Nanobody design against the phosphohistidine phosphatase SixA

The target was the phosphohistidine phosphatase SixA from the Terrabacteria group: MEIYFLRHGEAVDAPPGGSDAERELTEKGHRQSAKVAGWLTANKMGFDCIVCSGRKRAQQTAEPVAEALGMQIITDGRLSGGWLTVAALADLLEELGAPERVLLVGHEPDFSEMVELLTGGVIDMKKGALAAVRCDEVRAGEGIVALLLPPKWL

The starting nanobody, numbered sequentially along its chain, was: DVQLVESGGGLVNPGGSLRLSCAASGRSVSKDLVGWFRQAPGKEREFVVAIIRGLVITDAVSLEGRFTISRDNAKNTVYLQINSLRPEDTAVYYCASIRRPRTFGRDLEPQFDYWGQGTLVTVSS

Folding the sequences together gives this model.
Amino acid sequence: MEIYFLRHGEAVDAPPGGSDAERELTEKGHRQSAKVAGWLTANKMGFDCIVCSGRKRAQQTAEPVAEALGMQIITDGRLSGGWLTVAALADLLEELGAPERVLLVGHEPDFSEMVELLTGGVIDMKKGALAAVRCDEVRAGEGIVALLLPPKWL
Amino acid sequence: DVQLVESGGGLVNPGGSLRLSCAASGRSVSKDLVGWFRQAPGKEREFVVAIIRGLVITDAVSLEGRFTISRDNAKNTVYLQINSLRPEDTAVYYCASIRRPRTFGRDLEPQFDYWGQGTLVTVSS
Repeated sequence: MEIYFLRHGEAVDAPPGGSDAERELTEKGHRQSAKVAGWLTANKMGFDCIVCSGRKRAQQTAEPVAEALGMQIITDGRLSGGWLTVAALADLLEELGAPERVLLVGHEPDFSEMVELLTGGVIDMKKGALAAVRCDEVRAGEGIVALLLPPKWL
Repeated sequence: DVQLVESGGGLVNPGGSLRLSCAASGRSVSKDLVGWFRQAPGKEREFVVAIIRGLVITDAVSLEGRFTISRDNAKNTVYLQINSLRPEDTAVYYCASIRRPRTFGRDLEPQFDYWGQGTLVTVSS
């Protein structure tokens, strides 16, 4: 199976007293998201599932990708920051029928930590970056880093 | 092998809220993909939102949080909360289910095996 990780694009800061969950993408963040969608389309990439954090900025990042690929968005709170363990990821993928290729849209440090747990690889995921892990099972140390695509190369 | 009955439709004012219910019988739908669709007069039926276990499924073009799906497995019932109702939300709302969806991509609607008869929501203009 292949697990793709997309870090949300650039987002505004929460105003004083504002909600982190409702932080929206900047104009640059929207452009980053559109570029990811364009890259996936140009390379004829497809997914069985798109799973996204409930945070506004992640949803806004996933929307142009899902639209370009004709996909629905699955929202899962385990991607919303601080809850993503190897066991949680394995449970999520089993609940979805063990997809062969999945896109996860979410946050740092969850994603770089998950890539390290799965592969031993230490990666730096910038906002709007895409990474992929290839593995037979969702298990610590069983995976290979198959892609790291910084937003500058989009 | 499952029957779905929608309820809770009616006439509401713009800006109001409504909660629709989809009561399932015949078997548990706790592990099913259960979705809400709607059909406005003269238009094709469109996907609104769905749930599988605790996972919410939405279209790429979000309805901006006005539609919230939830599930009560003890009652074998799925709910659709509609807030900030607008005249364009006027439609017949359908509940549908499938036990083992194959994909969450294009043509989600054709995968659904079981459909309710619908409940009418009318938002006055």

All structures and binding outcomes here were computed, and none was measured.

The first variant, G105S, was predicted to leave binding about the same. Binder position 105, in CDR3, only grazed the target's Gly70, Met71 and Gln72, whether as glycine or serine. The neighbouring Arg106 gained contacts with target Met71 and Gln72, while others were lost, including the backbone hydrogen bond from binder Val56 to target Thr75. These shifts may have cancelled out, and the starting design remained the parent sequence.

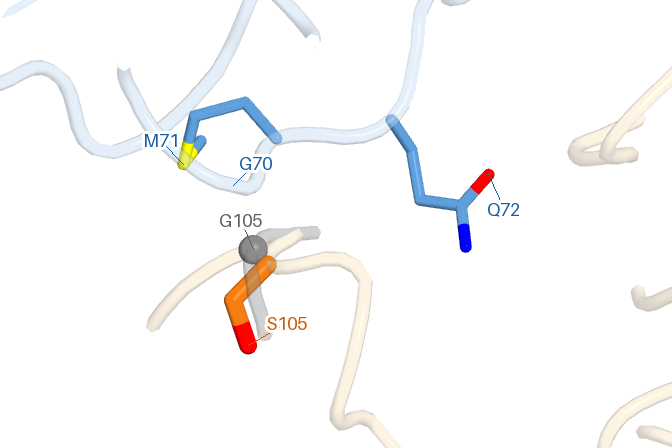
G105S beside target Gly70, Met71 and Gln72, with the old side chain in gray, the new one in orange and target residues in blue. The close-ups each come from a single predicted structure, whose polar contacts are dashed; the text goes by what most predictions agree on, which may be fewer bonds.

L108I, also in CDR3, was expected to make no real difference to affinity. Leu108 had rested against target Gln72, which isoleucine hardly reached, and binder Phe104 lost its backbone hydrogen bond to target Asp48. Neither contact seemed essential, but the mutation offered no gain and was not kept.

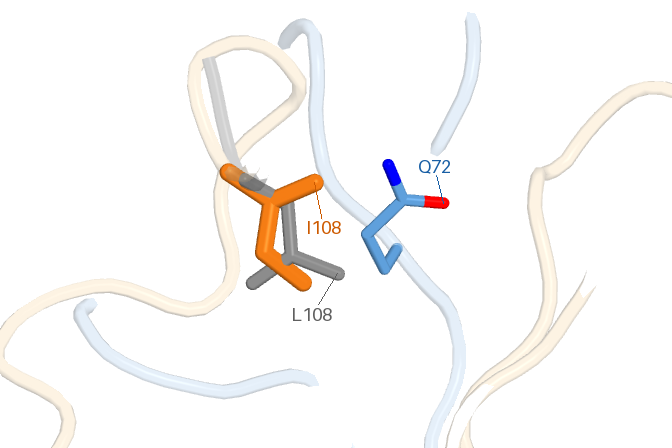
L108I next to target Gln72.

F104S was predicted to weaken binding greatly, and the variant could not be placed reliably on the target. In the parent sequence, the CDR3 residue Phe104 had formed backbone hydrogen bonds with target Asp48 and Gln72 and lain against Cys49, Ile74 and Leu96. Serine could in principle make the same backbone bonds, so the likely cause was the loss of the large ring covering that hydrophobic patch.

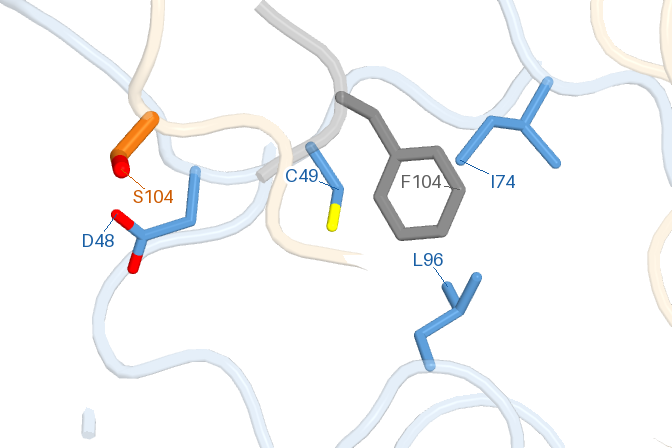
F104S overlaid on the parent pose, with target Asp48, Cys49, Ile74 and Leu96.

The combination I57R+T58I+R106S was expected to reduce affinity sharply, and it gave no dependable model of the complex. In CDR2, Ile57 had touched target Gln72 and Ile74, while Thr58 had paired its backbone with Ile73 on a target strand. Arg106 had held target Gly70 in the preceding loop. A charged arginine beside the nonpolar Ile74 was a plausible problem, though its effect could not be separated from the others.

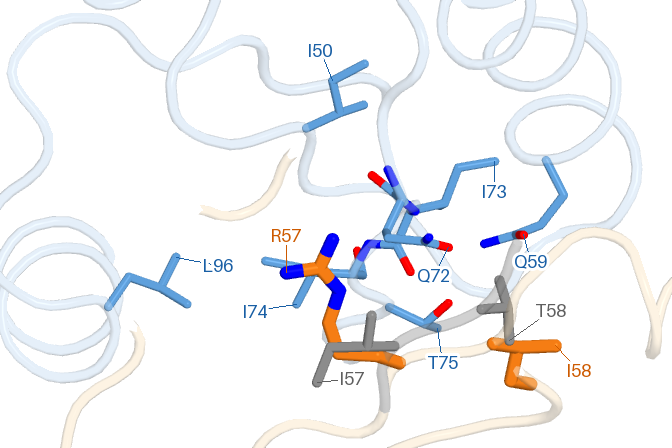
I57R and T58I overlaid on the parent pose, along target Gln72, Ile73, Ile74 and Thr75.

With G105H, binding was predicted to be plainly impaired, and the binder's position became uncertain. Gly105 had sat at the fringe of the target's Gly70 to Gln72 loop. Since serine had been tolerated there, the site probably had room for a small side chain but not for an imidazole ring.

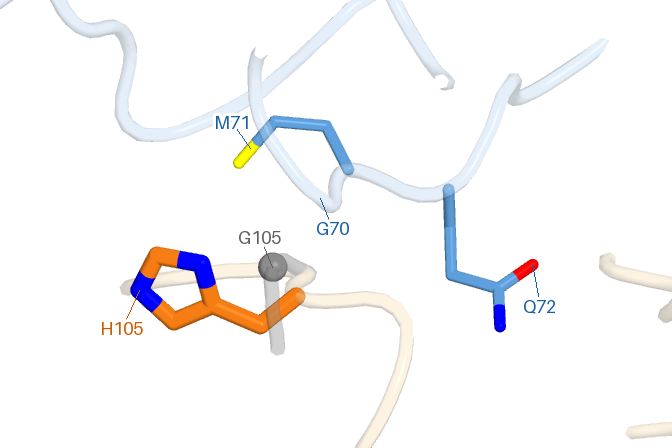
G105H near target Gly70, Met71 and Gln72.

D59F+T103S+L108I was predicted to impair binding severely, leaving no trustworthy pose. Asp59 in CDR2 had made a hydrogen bond to target Gln72 through its backbone, and Thr103 in CDR3 had only brushed Asp48. L108I had been neutral alone, so suspicion fell mainly on the bulky phenylalanine in a polar spot, although T103S was not ruled out.

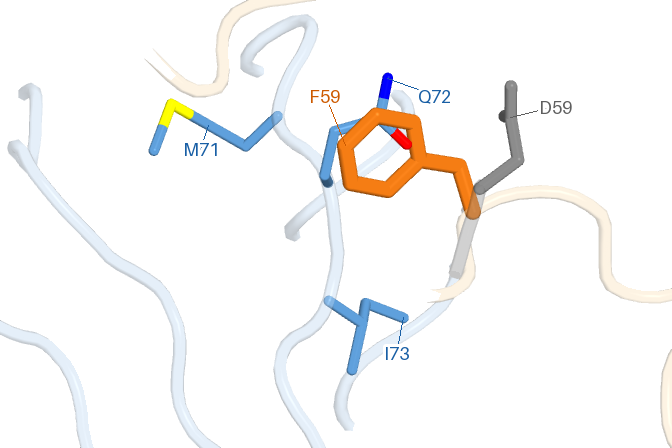
D59F overlaid on the parent pose, with target Met71, Gln72 and Ile73.

For F104R+R106Y+L108I, affinity was expected to be greatly reduced, and no clear binding mode emerged. The variant put a charge where Phe104 had covered target Cys49, Ile74 and Leu96, and an aromatic ring where Arg106 had met Gly70. Given the serine result, losing Phe104 may have been enough to explain this.

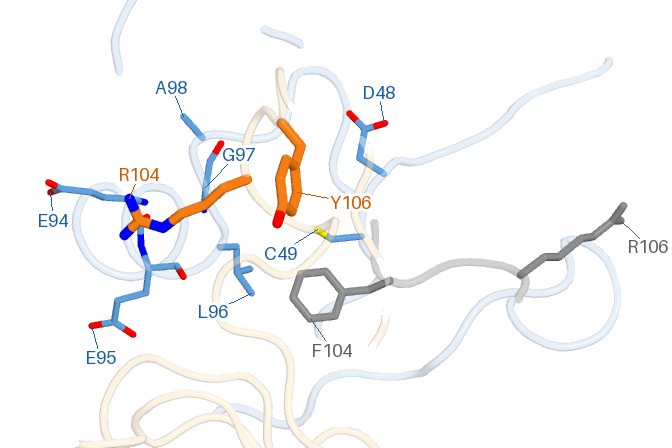
F104R and R106Y overlaid on the parent pose, with target Asp48, Cys49, Glu95 and Leu96.

I52K+L55T+L108E was predicted to weaken binding substantially, with no reliable placement of the binder. In CDR2, Ile52 had skimmed target Glu95, and Leu55 had lain among Ile74 and Asp76 on the strand and Leu92 and Leu96 on a nearby helix. A short, polar threonine would probably fill that largely hydrophobic site poorly. The new charges at 52 and 108 could also have contributed.

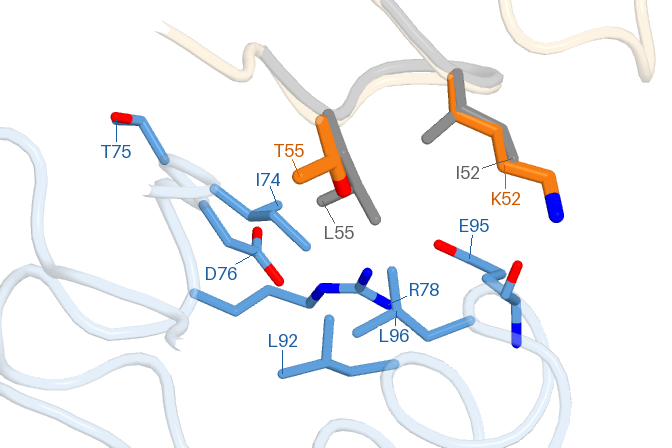
L55T and I52K overlaid on the parent pose, with target Ile74, Asp76, Leu92, Glu95 and Leu96.

The single mutation L55M was predicted to strengthen binding greatly. Met55 kept the contacts with target Ile74, Asp76 and Leu96 but lost Leu92. Elsewhere in the binder, Asp59 now bonded to target Gln72 through its side chain, Gly105 paired its backbone with Gln72, and Arg106 reached Met71, while Phe104 gave up contacts with Asp48 and Cys49. The flexible, unbranched methionine may have fitted better between strand and helix, but the contacts alone did not explain so large a gain. This variant became the parent sequence.

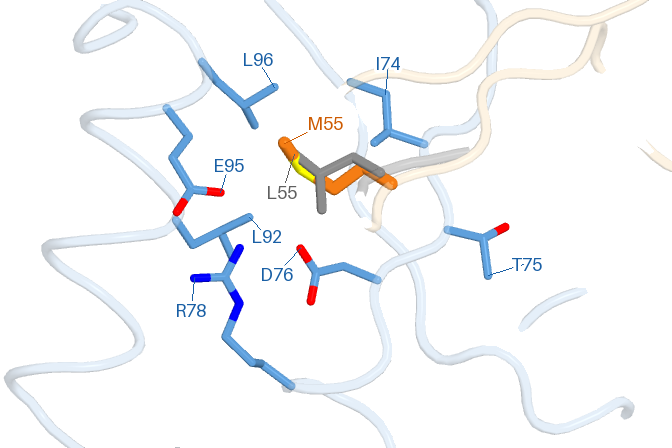
L55M among target Ile74, Asp76, Leu92 and Leu96.

On that background, I57Y+T58M+L108N was expected to reduce affinity heavily, and its pose could not be established. It enlarged both Ile57, which had lain against target Gln72 and Ile74, and Thr58, whose backbone had paired with Ile73. It also made position 108 polar. Crowding may have prevented the close approach that strand pairing requires.

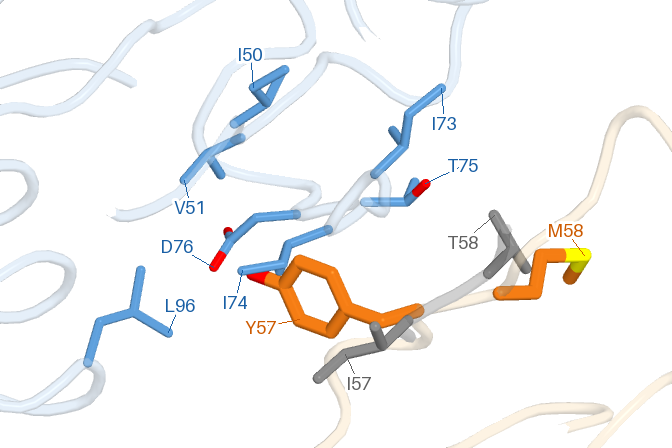
I57Y and T58M overlaid on the parent pose, along target Ile73, Ile74 and Thr75.

I52N+M55H+F104Y was predicted to impair binding greatly. Yet His55 kept methionine's partners, added target Leu92 and Glu95, and formed hydrogen bonds with Asp76, Arg78 and Glu95. Tyr104 lay against target Cys49 and Ile74 instead of Leu96, with backbone bonds to Asp48 and Gln72, while Asn52 stayed as marginal as isoleucine. The binder lost the Gly105 bond to Gln72 and the Arg106 contact with Met71. The richer contacts did not account for the outcome; one possibility was that burying polar groups near hydrophobic residues cost more than the new bonds returned.

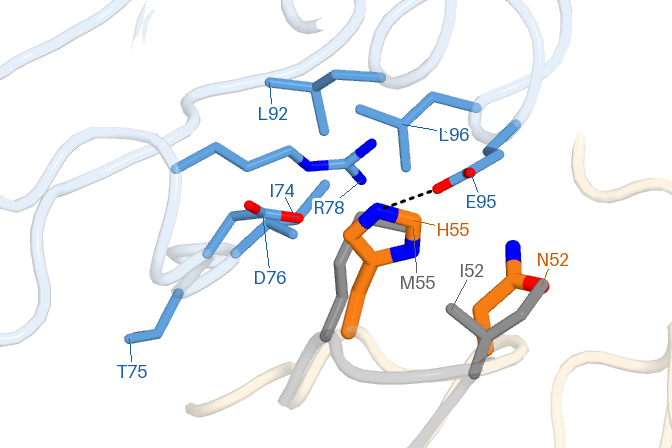
M55H and I52N with target Ile74, Asp76, Arg78, Leu92, Glu95 and Leu96.

Binding was predicted to be much weakened by G54A+M55L+L108G, which yielded no credible complex. The variant undid the favourable methionine, removed the side chain that had met target Gln72, and added a methyl group at Gly54, just within reach of Thr75. Leu55 had supported a defined pose in the starting design, so the other mutations probably added to the damage.

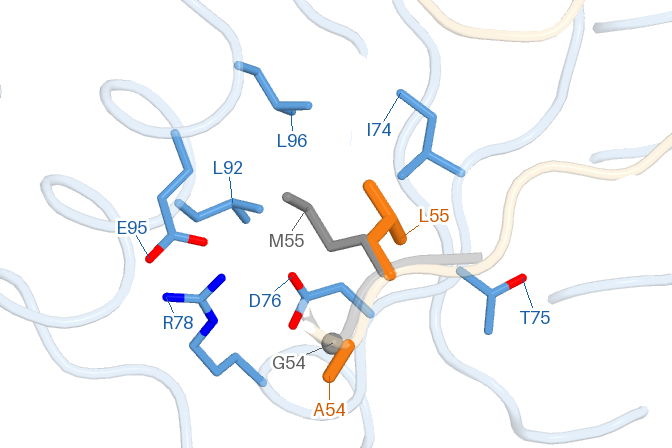
M55L and G54A overlaid on the parent pose, with target Ile74, Thr75, Asp76 and Leu96.

I52T+V56H+I57L was expected to reduce affinity by a wide margin, and the model left the binding mode unresolved. Ile52 had been peripheral, but Val56 had paired its backbone with target Thr75 and Ile57 had touched Gln72 and Ile74. Valine and isoleucine are beta-branched and favour an extended backbone, so replacing both may have loosened this stretch of CDR2.

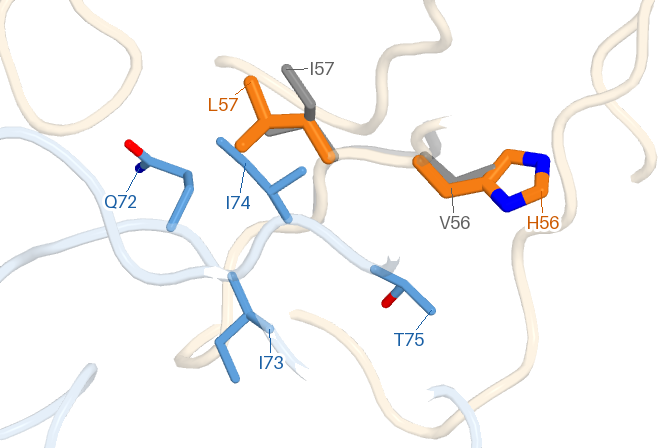
I57L and V56H along target Gln72, Ile73, Ile74 and Thr75.

For G54R+T58V+F104K, the prediction was severely impaired binding, without a well-defined pose. Lysine brought a charge to the place where Phe104 had touched target Leu96, in keeping with the earlier results for serine and arginine there. The large arginine near target Thr75 and the loss of the Thr58 hydroxyl could not be judged separately.

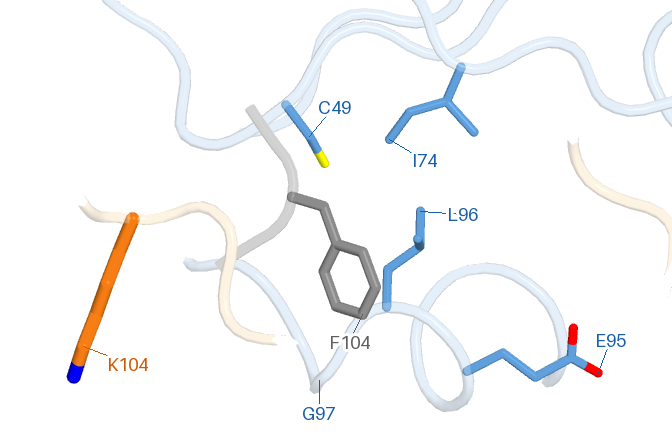
F104K overlaid on the parent pose, with target Cys49, Ile74, Glu95 and Leu96.

G54P+F104T+G105L was predicted to weaken binding drastically, and the binder found no convincing position. Threonine removed the ring from target Leu96, and leucine added bulk at Gly105, whose backbone had bonded to target Asp48 and Gln72 in this parent. Proline would also have constrained CDR2 near target Thr75. Any of these could have been responsible.

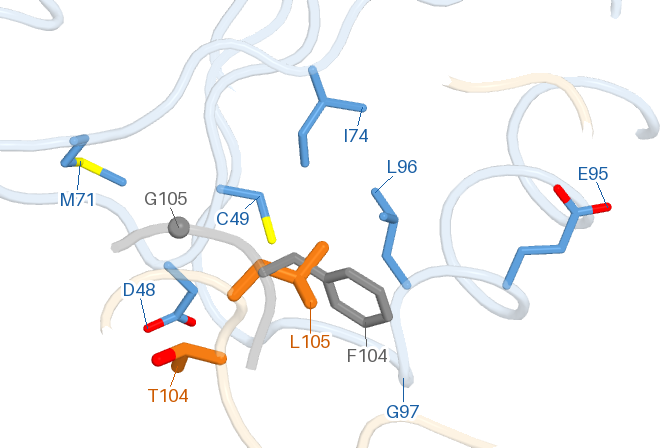
G105L and F104T with target Asp48, Cys49, Met71, Ile74 and Leu96.

I52L+I57V+T103R was expected to enhance affinity plainly. Leu52 reached target Leu96, whereas isoleucine had only skimmed Glu95, and the smaller, still beta-branched Val57 kept the contacts with Gln72 and Ile74. Arg103 settled against target Asp48, where threonine had made no steady contact. Met55 also gained target Leu92 and Phe104 regained Asp48 and Cys49, although Gly105 lost its backbone pairing with Gln72 and Arg106 lost Met71. Fuller hydrophobic coverage and a positive charge near an acidic residue may both have helped, but no mutation was tested alone. All three were carried into the new parent sequence.

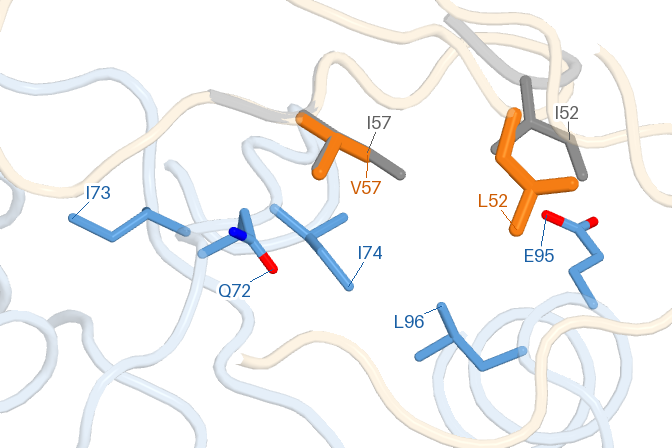
I57V and I52L with target Gln72, Ile74, Glu95 and Leu96.

L52P+T58D+D59G was predicted to impair binding greatly, and no secure pose was obtained. It replaced the leucine touching target Leu96, placed a charge where Thr58 had paired with Ile73, and removed the Asp59 side chain that had bonded to Gln72. Proline and glycine may also have disturbed the shape of CDR2.

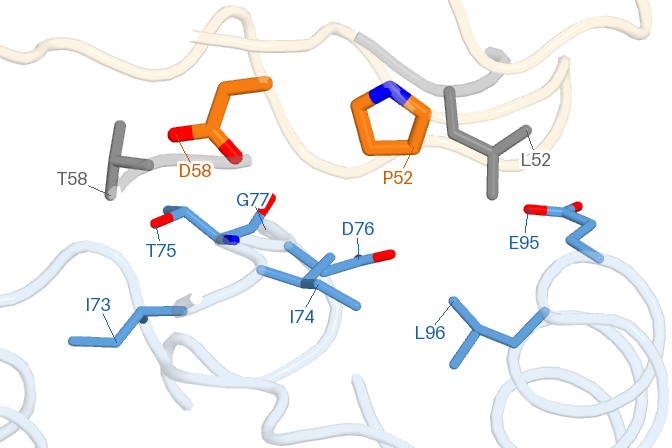
L52P and T58D overlaid on the parent pose, with target Ile73, Ile74, Thr75 and Leu96.

On its own, T58I was expected to reduce affinity plainly. Ile58 kept the backbone hydrogen bond to target Ile73 and even added nonpolar contact with it, so the contacts did not explain the loss. A small, hydroxyl-bearing side chain may simply have suited this position better, and Thr58 was retained.

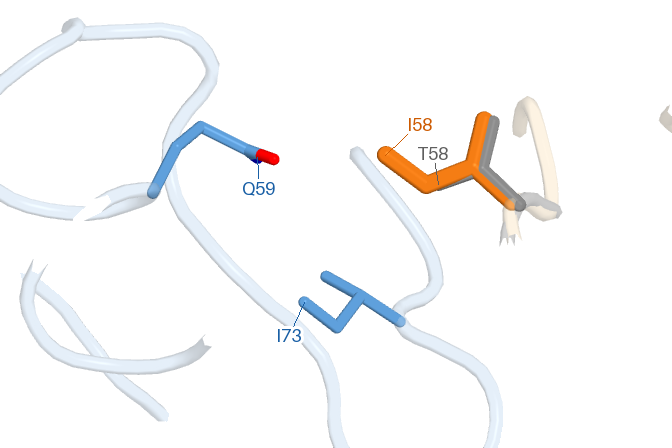
T58I beside target Gln59 and Ile73.

The best design was the starting nanobody with I52L+L55M+I57V+T103R. It had a confidently modelled interface and was predicted to bind far more strongly than the start.

Its sequence was: DVQLVESGGGLVNPGGSLRLSCAASGRSVSKDLVGWFRQAPGKEREFVVAILRGMVVTDAVSLEGRFTISRDNAKNTVYLQINSLRPEDTAVYYCASIRRPRRFGRDLEPQFDYWGQGTLVTVSS

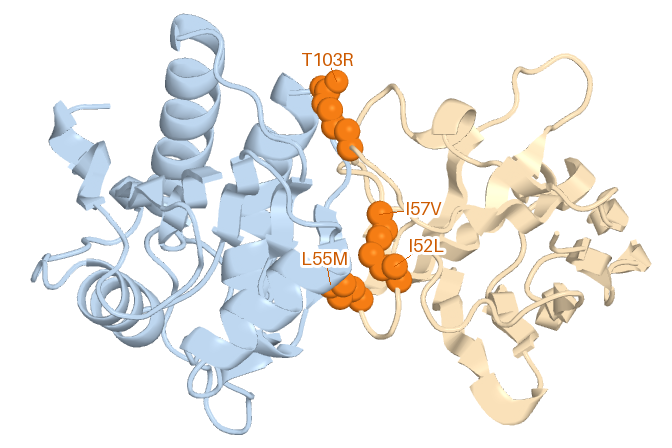
The final complex, with the target in pale blue, the binder in pale orange and the side chains that differ from the start as orange spheres.

Overall, the predictions favoured a binder that paired its CDR2 backbone with the target strand at Ile73 and Thr75 and covered the hydrophobic patch of Cys49, Ile74, Leu92 and Leu96. On the binder, that meant a flexible nonpolar methionine at 55, the best-supported gain, and phenylalanine at 104. Along the strand, the predictions favoured compact, beta-branched Val56, Val57 and Thr58, with Asp59 bonding to target Gln72. Leu52 against target Leu96 and Arg103 against Asp48 were favoured only as a group with Val57. Position 105 needed to stay small, while 108 accepted leucine or isoleucine.

The predictions argued against small polar or charged residues at 104, bulk at 105 and isoleucine at 58. Polar residues at 55, large residues along the paired strand and replacements for Gly54 also looked best avoided, though they were seen only in combinations. Extra contacts or hydrogen bonds did not by themselves signal stronger predicted binding.